# Substitutions in a nanobody designed against a DUF4314 protein

The target, a DUF4314 domain-containing protein from Bacillota, or possibly one domain of it: MNGFPSQKEVKKIKEQYPKGTRIELISMNDPYSSIEPGTKGTVENIDDIGTLHMKWDNGRTLGVVPGEDSFKVISKPPEESMKQEQSMGGMSM

The starting nanobody: QVQLQESGGGLVQAGGSLRLSCAASGRTSSLNEMGWFRQAPGKEREFVAAIKLSDGSTYDADSVKGRFAISRDNAKNTVYLQMNSLKPEDTAVYYCAAVTFREPSLVDAENYYWGQGTQVTVSS

Modelled complex:
Amino acid sequence: MNGFPSQKEVKKIKEQYPKGTRIELISMNDPYSSIEPGTKGTVENIDDIGTLHMKWDNGRTLGVVPGEDSFKVISKPPEESMKQEQSMGGMSM
Amino acid sequence: QVQLQESGGGLVQAGGSLRLSCAASGRTSSLNEMGWFRQAPGKEREFVAAIKLSDGSTYDADSVKGRFAISRDNAKNTVYLQMNSLKPEDTAVYYCAAVTFREPSLVDAENYYWGQGTQVTVSS
């Protein structure tokens, strides 16, 4: 569909960047209202199309699109705050 | 860059119907949701209806529920607002809006693309 990632890709993104993940933006491919490179923020959630919805340290909320934007992971949340344990077997990165 | 162009506004009697159109051009593959807001004189802009482009699901404001229907034609990057059972309180400038993948939804967004607006006037 019009540039949307597959459900398999979205599942990988959700597992890779759980709520609480800290990232630093390297570059954002958004010519109008981008976040400045070097800005740090925390992942609030990942939606069904794979966008990382952010709480940037500067108060912005603009989301990050894996595969279009460049960023690096600074840290991941402690396991008890990740809320990834459901009835399925343990998966961790 | 995305550009939005509305059409279909006008004057209509209460109880009547209008269909608004919004054509998107430019980098439309980056869009997550499209929809409509409206603003009556002296009032804050308010959400009307939205469609999620990934799956076609829709949602709308309580004030228009059951009377307005949003739909799309992805082949043309056009969304429509079918407005039925119009009331004088529906009188407003209607703005097409779109948000990219970077925004969670049309109602929870930092950055929007906007059209110029189209006037809808419902006479009693």
């Amino acid at each position: 569909m019009n540039g949307f990632p597959s459900q398999k890709e979205v599942k990988k993104i959700k597992e890779q960047y759980p709520k609480g993940t800290r990232i630093e933006l390297i570059s954002m491919n958004d010519p109008y209202s981008s976040i400045e490179p070097g800005t740090k923020g925390t992942v609030e959630n990942i939606d069904d199309i794979g966008t990382l919805h952010m709480k940037w340290d500067n108060g912005r909320t603009l989301g990050v699109v894996p595969g279009e934007d460049s960023f690096k992971v600074i840290s991941k949340p402690p396991e008890e705050s990740m809320k990834q344990e459901q009835s399925m077997g343990g998966m961790s990165m | 860059q995305v550009q939005l162009q509305e059409s279909g506004g006008g004057l209509v009697q209460a109880g009547g119907s209008l269909r608004l159109s919004c054509a998107a051009s430019g980098r439309t593959s980056s869009l997550n949701e499209m929809g409509w807001f409206r603003q009556a004189p002296g009032k804050e802009r308010e959400f009307v209806a939205a469609i999620k482009l990934s799956d076609g699901s829709t949602y709308d404001a309580d004030s228009v529920k059951g009377r307005f229907a949003i739909s799309r034609d992805n082949a043309k990057n056009t969304v429509y607002l079918q407005m039925n059972s119009l009331k004088p309180e529906d009188t407003a400038v209607y703005y097409c809006a779109a948000v990219t993948f970077r925004e969670p939804s049309l109602v929870d967004a930092e950055n929007y693309y906007w059209g110029q607006g189209t006037q809808v006037t419902v006479s009693s």

The target site is mostly loops, with strand residues Thr51 and His53. It mixes nonpolar and aromatic side chains (Phe4, Met28, Tyr32, Ile49, Leu62, Val65) with charged ones (Asp30, Asp48, Arg60, Glu68, Asp69).

Nothing here is measured: the structures are computed, and every binding verdict is a prediction about the interface. Numbering runs sequentially along each chain, without an antibody scheme. Substitutions are always in the nanobody, and each candidate is compared with the baseline, the best design so far.

## Glu110→Asp

The starting design has no reliable docked position, so its contacts are unknown. What follows from shortening this CDR3 acid?

Prediction: The substitution is predicted to weaken binding. With neither design convincingly placed, the reason stays open. The baseline stands.

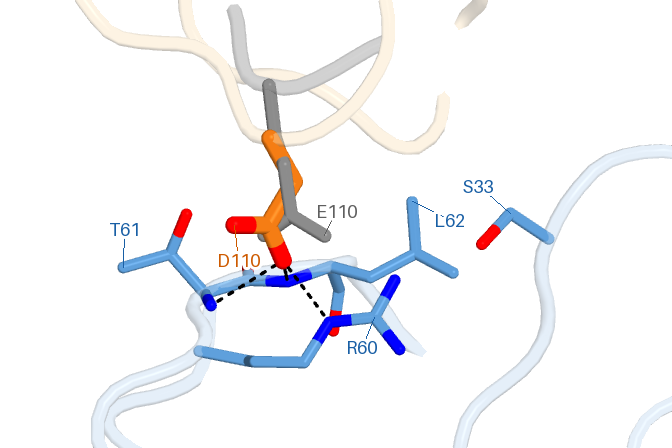
Glu110→Asp near target Ser33, Arg60, Thr61 and Leu62, with the old side chain gray, the new one orange and target residues blue. Here and below, any dashes link polar atoms that lie close in one sampled model; a bond that most other predictions lack is treated as absent in the text.

## Ser54→Trp

Ser54, in CDR2, has no established partner. What does a large aromatic side chain do here?

Prediction: Computed binding is about the same. The nanobody still lacks a dependable position, and Ser54 stays.

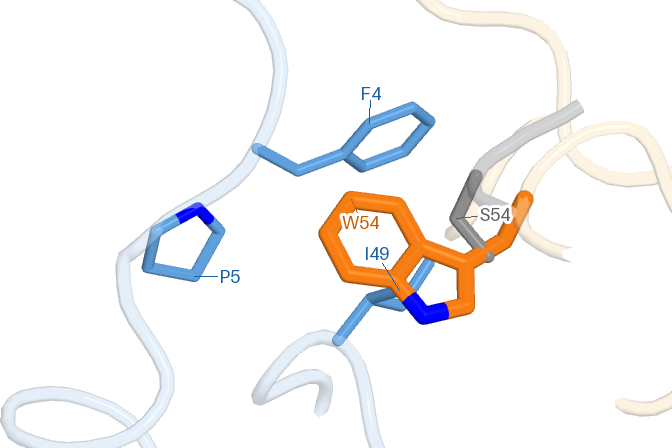
Ser54→Trp with target Phe4, Pro5 and Ile49.

## Leu53→Met

The contacts of neighboring Leu53 are equally uncertain. How does a more flexible nonpolar residue compare?

Prediction: Little change in binding is expected. Docking remains unresolved, and the baseline keeps leucine.

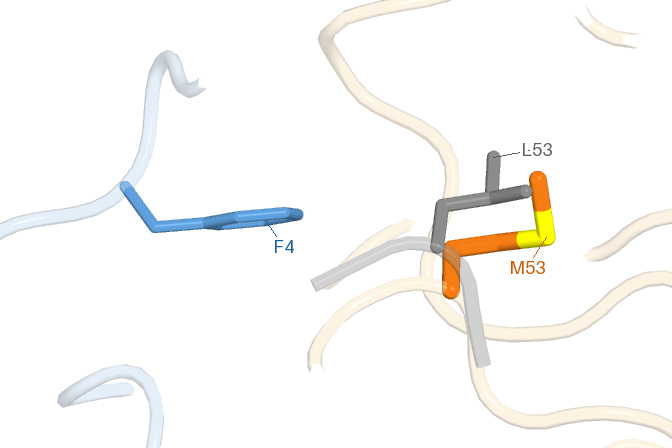
Leu53→Met beside target Phe4.

## Phe101→Thr

Phe101, in CDR3, also has no known contacts. What happens when its ring gives way to a small, branched side chain?

Prediction: This is predicted to strengthen binding greatly. The nanobody now takes a definite position, with Thr101 against target Ile49 and its backbone hydrogen-bonded to target Thr51. The ring may have been too bulky to let the loop approach. This candidate becomes the baseline.

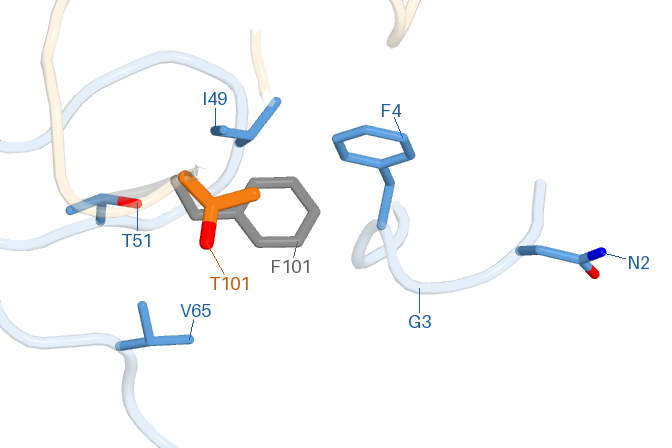
Phe101→Thr with target Asn2, Gly3, Phe4, Ile49, Thr51 and Val65.

## Arg27→Gly, Ser54→Gly, Glu110→Tyr and Tyr113→Phe

Arg27, in CDR1, grazes target Asn29 and Pro31, Ser54 rests on target Phe4, and Tyr113, in CDR3, brushes target Tyr32. Glu110 forms a salt bridge with target Arg60 and hydrogen bonds to Thr61 and the Leu62 backbone. How does the combination fare?

Prediction: It is predicted to weaken binding sharply, and is set aside. No reliable pose survives. Losing the Glu110 network is a plausible cause, though the substitutions cannot be separated.

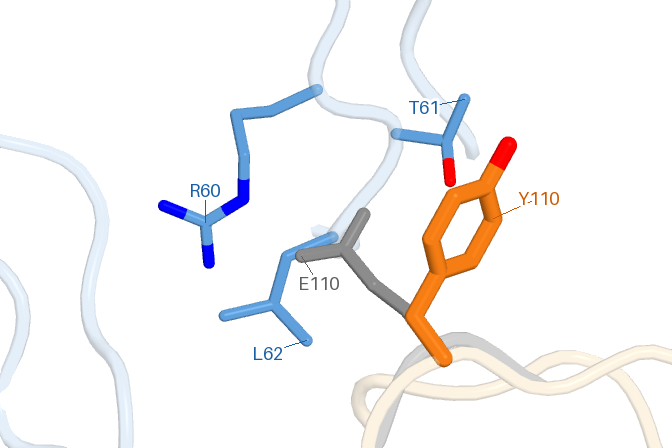
Glu110→Tyr, laid onto the baseline pose, with target Arg60, Thr61 and Leu62.

## Glu103→Ala

Glu103, in CDR3, only skims target His53 and Leu62. What is the effect of trimming it?

Prediction: A large loss of binding is predicted, so glutamate stays. Ala103 still skims His53 but leaves Leu62, and nanobody Tyr112 loses a backbone hydrogen bond to target Tyr32. These modest changes do not explain so large an effect.

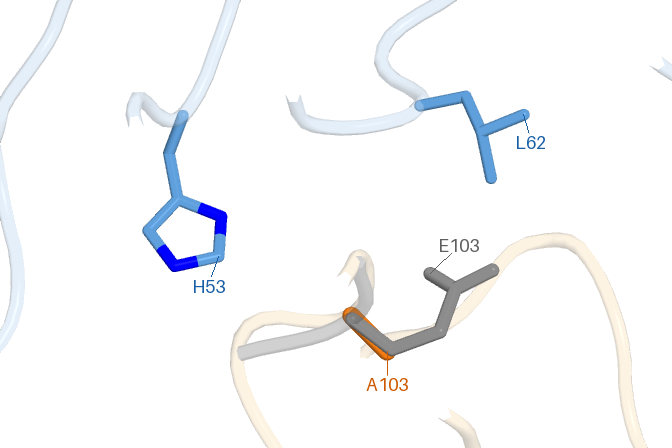
Glu103→Ala with target His53 and Leu62.

## Arg102→Ala

Arg102, in CDR3, lies against target Met28, Asp30, Leu62, Gly63 and Val65. It forms a salt bridge with Asp69 and a backbone-to-backbone hydrogen bond with Gly63. What does alanine do in its place?

Prediction: Alanine is predicted to weaken binding severely, and the pose becomes uncertain. Arginine probably anchors the loop, its long stem covering nonpolar surface while its charged tip meets an acid. It is retained.

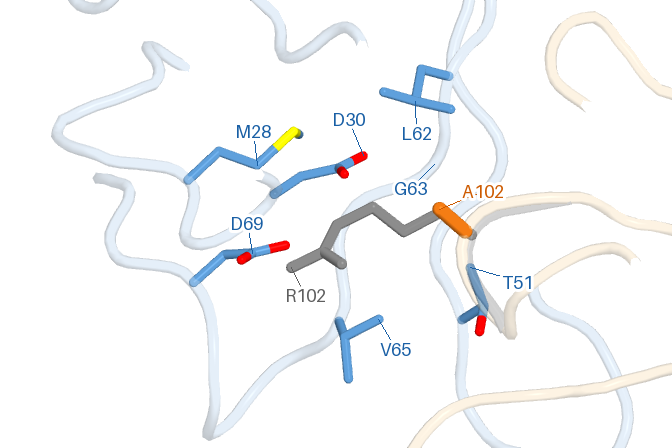
Arg102→Ala, laid onto the baseline pose, with target Met28, Asp30, Thr51, Leu62, Gly63, Val65 and Asp69.

## Arg102→Asn

The same arginine, with the same contacts, becomes a neutral amide. How does that compare?

Prediction: Modelled binding again falls steeply, with no trustworthy pose. Asparagine can donate hydrogen bonds but probably lacks the reach and bulk to span this patch. The baseline holds.

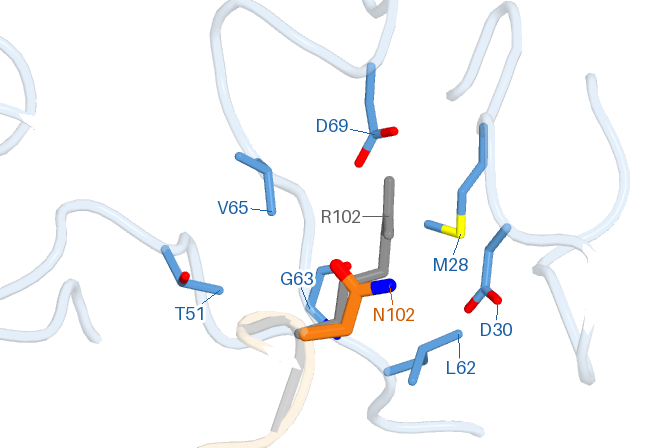
Arg102→Asn, laid onto the baseline pose, with target Met28, Asp30, Thr51, Leu62, Gly63, Val65 and Asp69.

## Tyr113→Leu

Tyr113 makes only glancing contact with target Tyr32. What comes of an aliphatic replacement?

Prediction: Leucine is predicted to strengthen binding and joins the baseline. It settles against Tyr32, and nanobody Glu103 now presses on target Leu62, although the Tyr112 backbone hydrogen bond disappears. The smaller side chain may allow a closer fit.

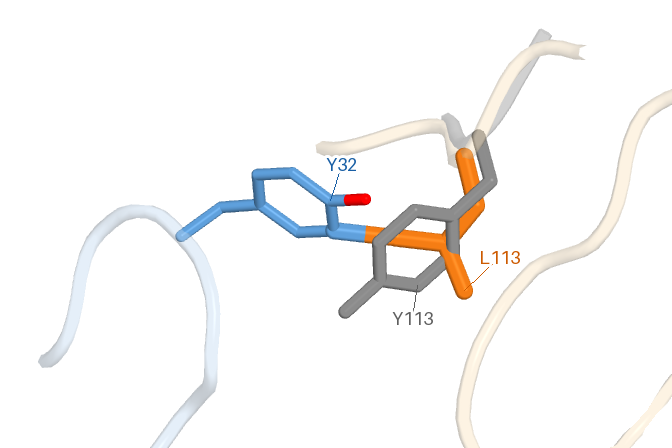
Tyr113→Leu beside target Tyr32.

## Thr100→Arg

Thr100, in CDR3, lightly touches target Asp30. What does a positive charge do beside this acid?

Prediction: It is predicted to weaken binding substantially. Arg100 does pair with Asp30 and lean on target Tyr32, but nanobody Arg27 loses a salt bridge to target Glu68. The added bulk may shift the interface, or compete with Arg102, which also pairs with Asp30 in the baseline. Threonine stays.

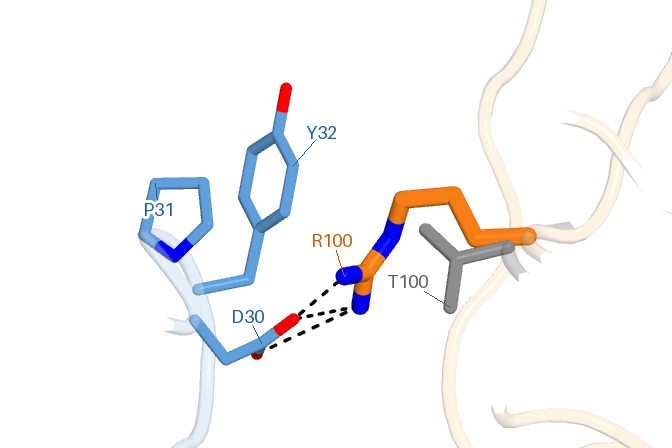
Thr100→Arg with target Asp30, Pro31 and Tyr32.

## Arg102→Met, Pro104→Tyr, Glu110→Val and Tyr112→His

Arg102 pairs with target Asp30 and Asp69, and Glu110 with target Arg60. Pro104 rests on target His53, while Tyr112 has no lasting partner. What do these CDR3 substitutions do together?

Prediction: Expected binding is far weaker, and the candidate is dropped. It has no credible pose. Removing the charges at both 102 and 110 is a likely contributor, but no single substitution can be blamed.

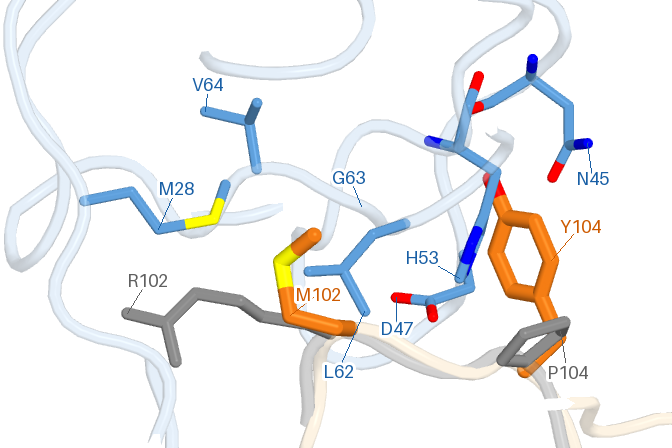
Arg102→Met and Pro104→Tyr, laid onto the baseline pose, with target Met28, Asn45, Asp47, His53, Leu62, Gly63 and Val64.

## Arg27→Val, Thr101→Leu, Glu110→Asp and Tyr112→Trp

Arg27 pairs with target Glu68, Thr101 touches target Ile49, and Glu110 engages target Arg60, Thr61 and Leu62. Tyr112 is unengaged. How does this set compare?

Prediction: The set is predicted to weaken binding markedly and is not kept. Val27 and Trp112 find no steady partner, and Leu101 moves to target Phe4 while keeping its backbone bond to Thr51. Asp110 retains the salt bridge but loses the hydrogen bonds. Aspartate may be too short to do both jobs, though the other substitutions could contribute.

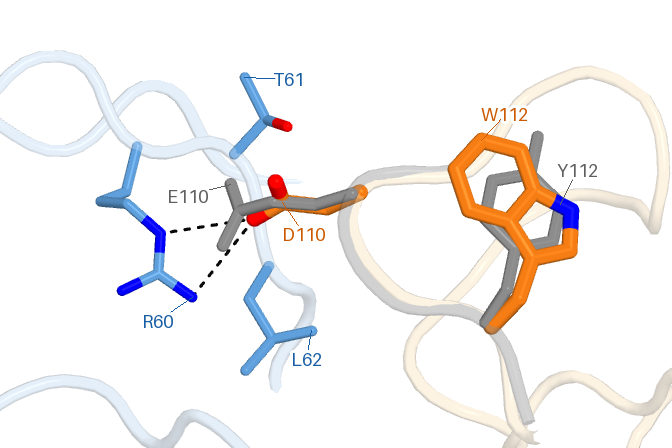
Glu110→Asp and Tyr112→Trp with target Arg60, Thr61 and Leu62.

## Ser54→Phe

Ser54 sits against target Phe4. What does a ring at this position change?

Prediction: Predicted binding hardly moves. Phe54 touches both Phe4 and target Ile49, so added nonpolar contact does not guarantee a gain. The baseline keeps serine.

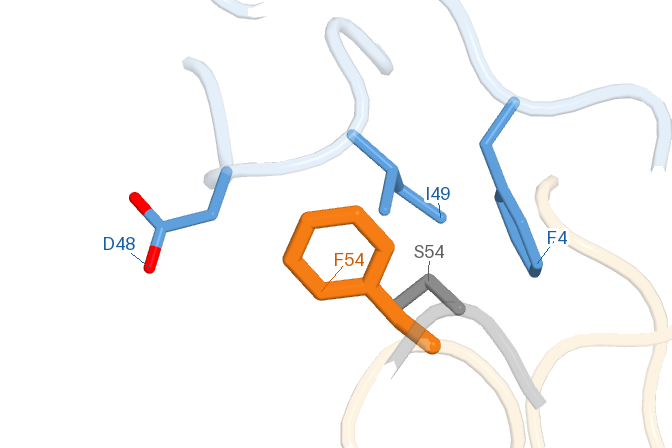
Ser54→Phe with target Phe4, Asp48 and Ile49.

## Leu113→Phe

Leu113 rests on target Tyr32. How does phenylalanine compare?

Prediction: Phenylalanine is predicted to weaken binding greatly. It still meets Tyr32, but nanobody Glu103 loses its packing against target Leu62. As with the original tyrosine, a ring here may hold the loop slightly out of place. Leucine stays.

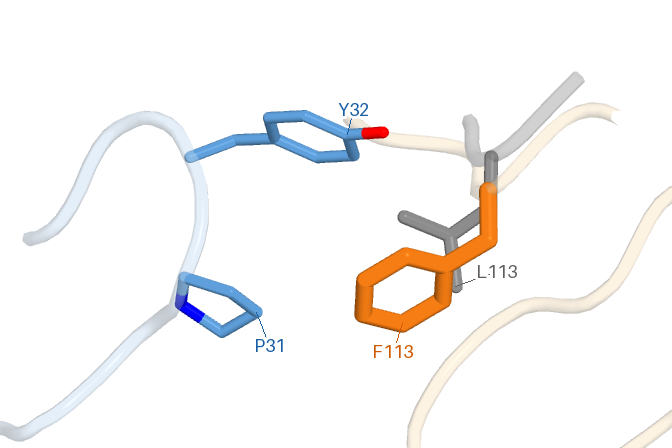
Leu113→Phe with target Pro31 and Tyr32.

## Leu53→Glu

Leu53 just grazes target Phe4. What happens when it becomes an acid?

Prediction: Binding is predicted to stay much the same, and the baseline is unchanged. Glu53 lies against Phe4. This position seems peripheral enough to accept a charge.

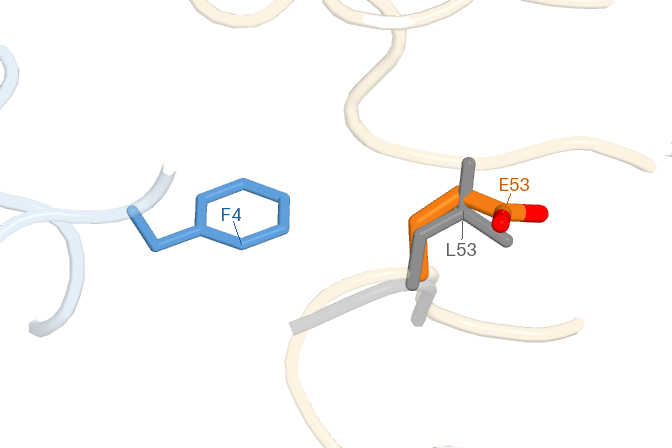
Leu53→Glu beside target Phe4.

## Thr101→Pro, Arg102→His, Glu103→Ser and Leu113→Tyr

On the target, Thr101 contacts Ile49 and Thr51, Arg102 pairs with Asp30 and Asp69, Glu103 touches Leu62, and Leu113 touches Tyr32. What is the joint effect?

Prediction: Together they are predicted to weaken binding, so none is adopted. Pro101 preserves the threonine's contacts. His102 keeps much of the packing and the Gly63 bond, but a hydrogen bond to Asp69 replaces the salt bridges. Ser103 only brushes Leu62, Tyr113 covers target Pro31 and Tyr32, and nanobody Asn111 gains a hydrogen bond to Asp30. Histidine may be a partial stand-in for arginine, though it is not tested alone.

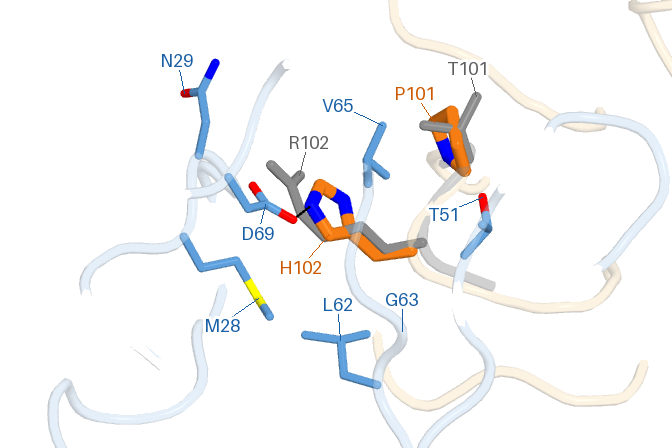
Arg102→His and Thr101→Pro with target Met28, Asn29, Thr51, Leu62, Gly63, Val65 and Asp69.

## Arg27→Asn, Ser54→Phe, Thr101→Ile and Glu103→Gln

Arg27 pairs with target Glu68, while Ser54, Thr101 and Glu103 rest on target Phe4, Ile49 and Leu62, respectively. How does this combination fare?

Prediction: It is predicted to strengthen binding, and all four substitutions enter the baseline. Ile101 reaches target Val65 as well as Ile49, and Phe54 covers Phe4, Asp48 and Ile49. Gln103 skims target His53 and Leu62. Asn27 has no steady contact, but nanobody Arg102 takes over Glu68 and adds Val65. Fuller nonpolar packing may help, but the credit cannot be divided, and Phe54 alone made little difference.

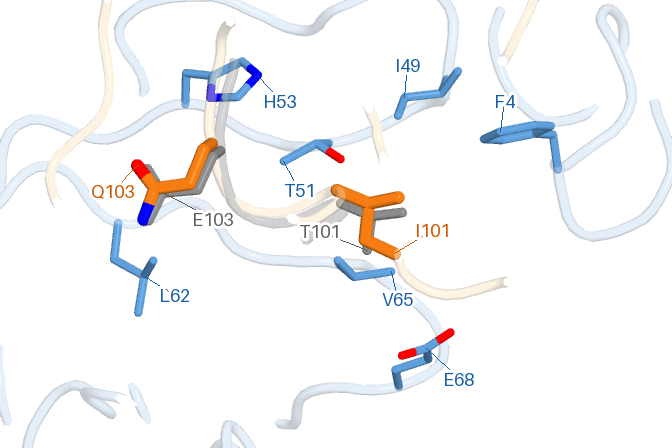
Thr101→Ile and Glu103→Gln with target Phe4, Ile49, Thr51, His53, Leu62, Val65 and Glu68.

## Glu110→Ala

Glu110 pairs with target Arg60 and hydrogen-bonds to Thr61 and the backbones of Thr61 and Leu62. What does alanine do here?

Prediction: This is predicted to weaken binding drastically. Ala110 makes no lasting contact. Because it is the only substitution, the result supports the carboxylate network as a second anchor. Glutamate stays.

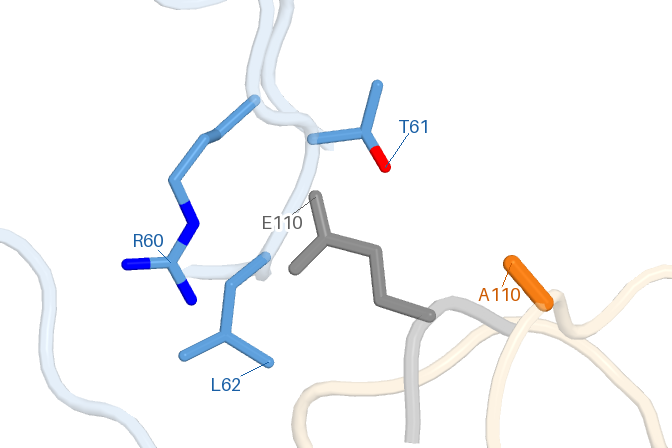
Glu110→Ala with target Arg60, Thr61 and Leu62.

## Ile101→Pro

Ile101 fits against target Ile49 and Val65, with its backbone bonded to Thr51. How does proline compare?

Prediction: Weaker binding is predicted, and isoleucine is retained. Pro101 keeps Ile49 and the Thr51 bond, presumably through its carbonyl, but loses Val65. Nanobody Arg102 also leaves Val65, and Thr100 and Leu113 leave target Tyr32, while Asn111 moves onto it. Proline's rigid ring may reshape the loop.

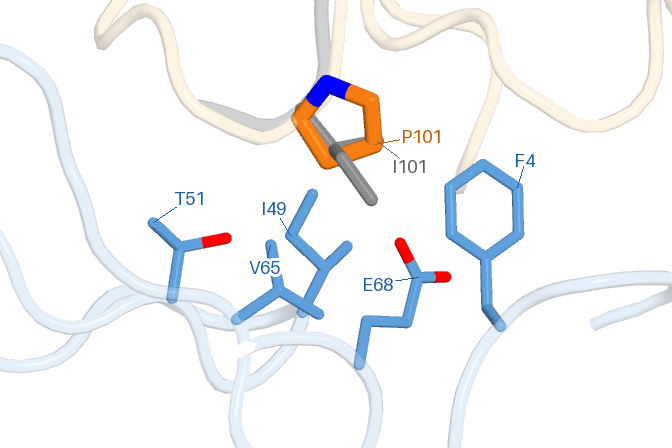
Ile101→Pro with target Phe4, Ile49, Thr51, Val65 and Glu68.

## The resulting design

The best design overall carries Arg27→Asn, Ser54→Phe, Phe101→Ile, Glu103→Gln and Tyr113→Leu. It is predicted to bind far more strongly than the start, with moderate confidence in the modelled interface.

Its sequence: QVQLQESGGGLVQAGGSLRLSCAASGNTSSLNEMGWFRQAPGKEREFVAAIKLFDGSTYDADSVKGRFAISRDNAKNTVYLQMNSLKPEDTAVYYCAAVTIRQPSLVDAENYLWGQGTQVTVSS

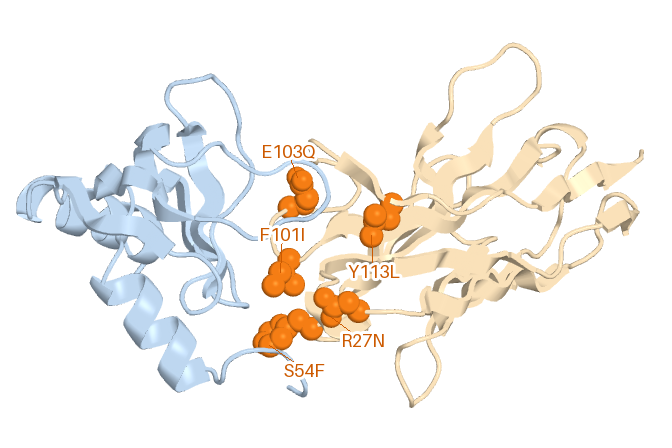
The final complex, with the target pale blue, the nanobody pale orange and side chains that differ from the start as orange spheres.

## What this target wants from a binder

The predictions favor an interface carried by CDR3, with oppositely charged anchors. Arginine at 102 spans target Met28, Leu62 and Val65, pairs with Asp30, Glu68 and Asp69, and bonds backbone to backbone with Gly63. Glutamate at 110 reaches both target Arg60 and the hydrogen-bond donors of Thr61 and Leu62.

Around them, the predictions favor compact side chains. Isoleucine or threonine at 101 fits against target Ile49 while the backbone bonds to Thr51. Leucine at 113 and threonine at 100 meet target Tyr32, and proline at 104 rests on target His53. Position 103 does well with glutamate or, in combination, glutamine. CDR2 positions 53 and 54, near target Phe4, appear tolerant.

The predictions argue against shortening or neutralizing either anchor, aromatic rings at 101 or 113, proline in place of Ile101, alanine at 103 and arginine at 100. They favor a loop that fits as a whole over an extra contact at any one position.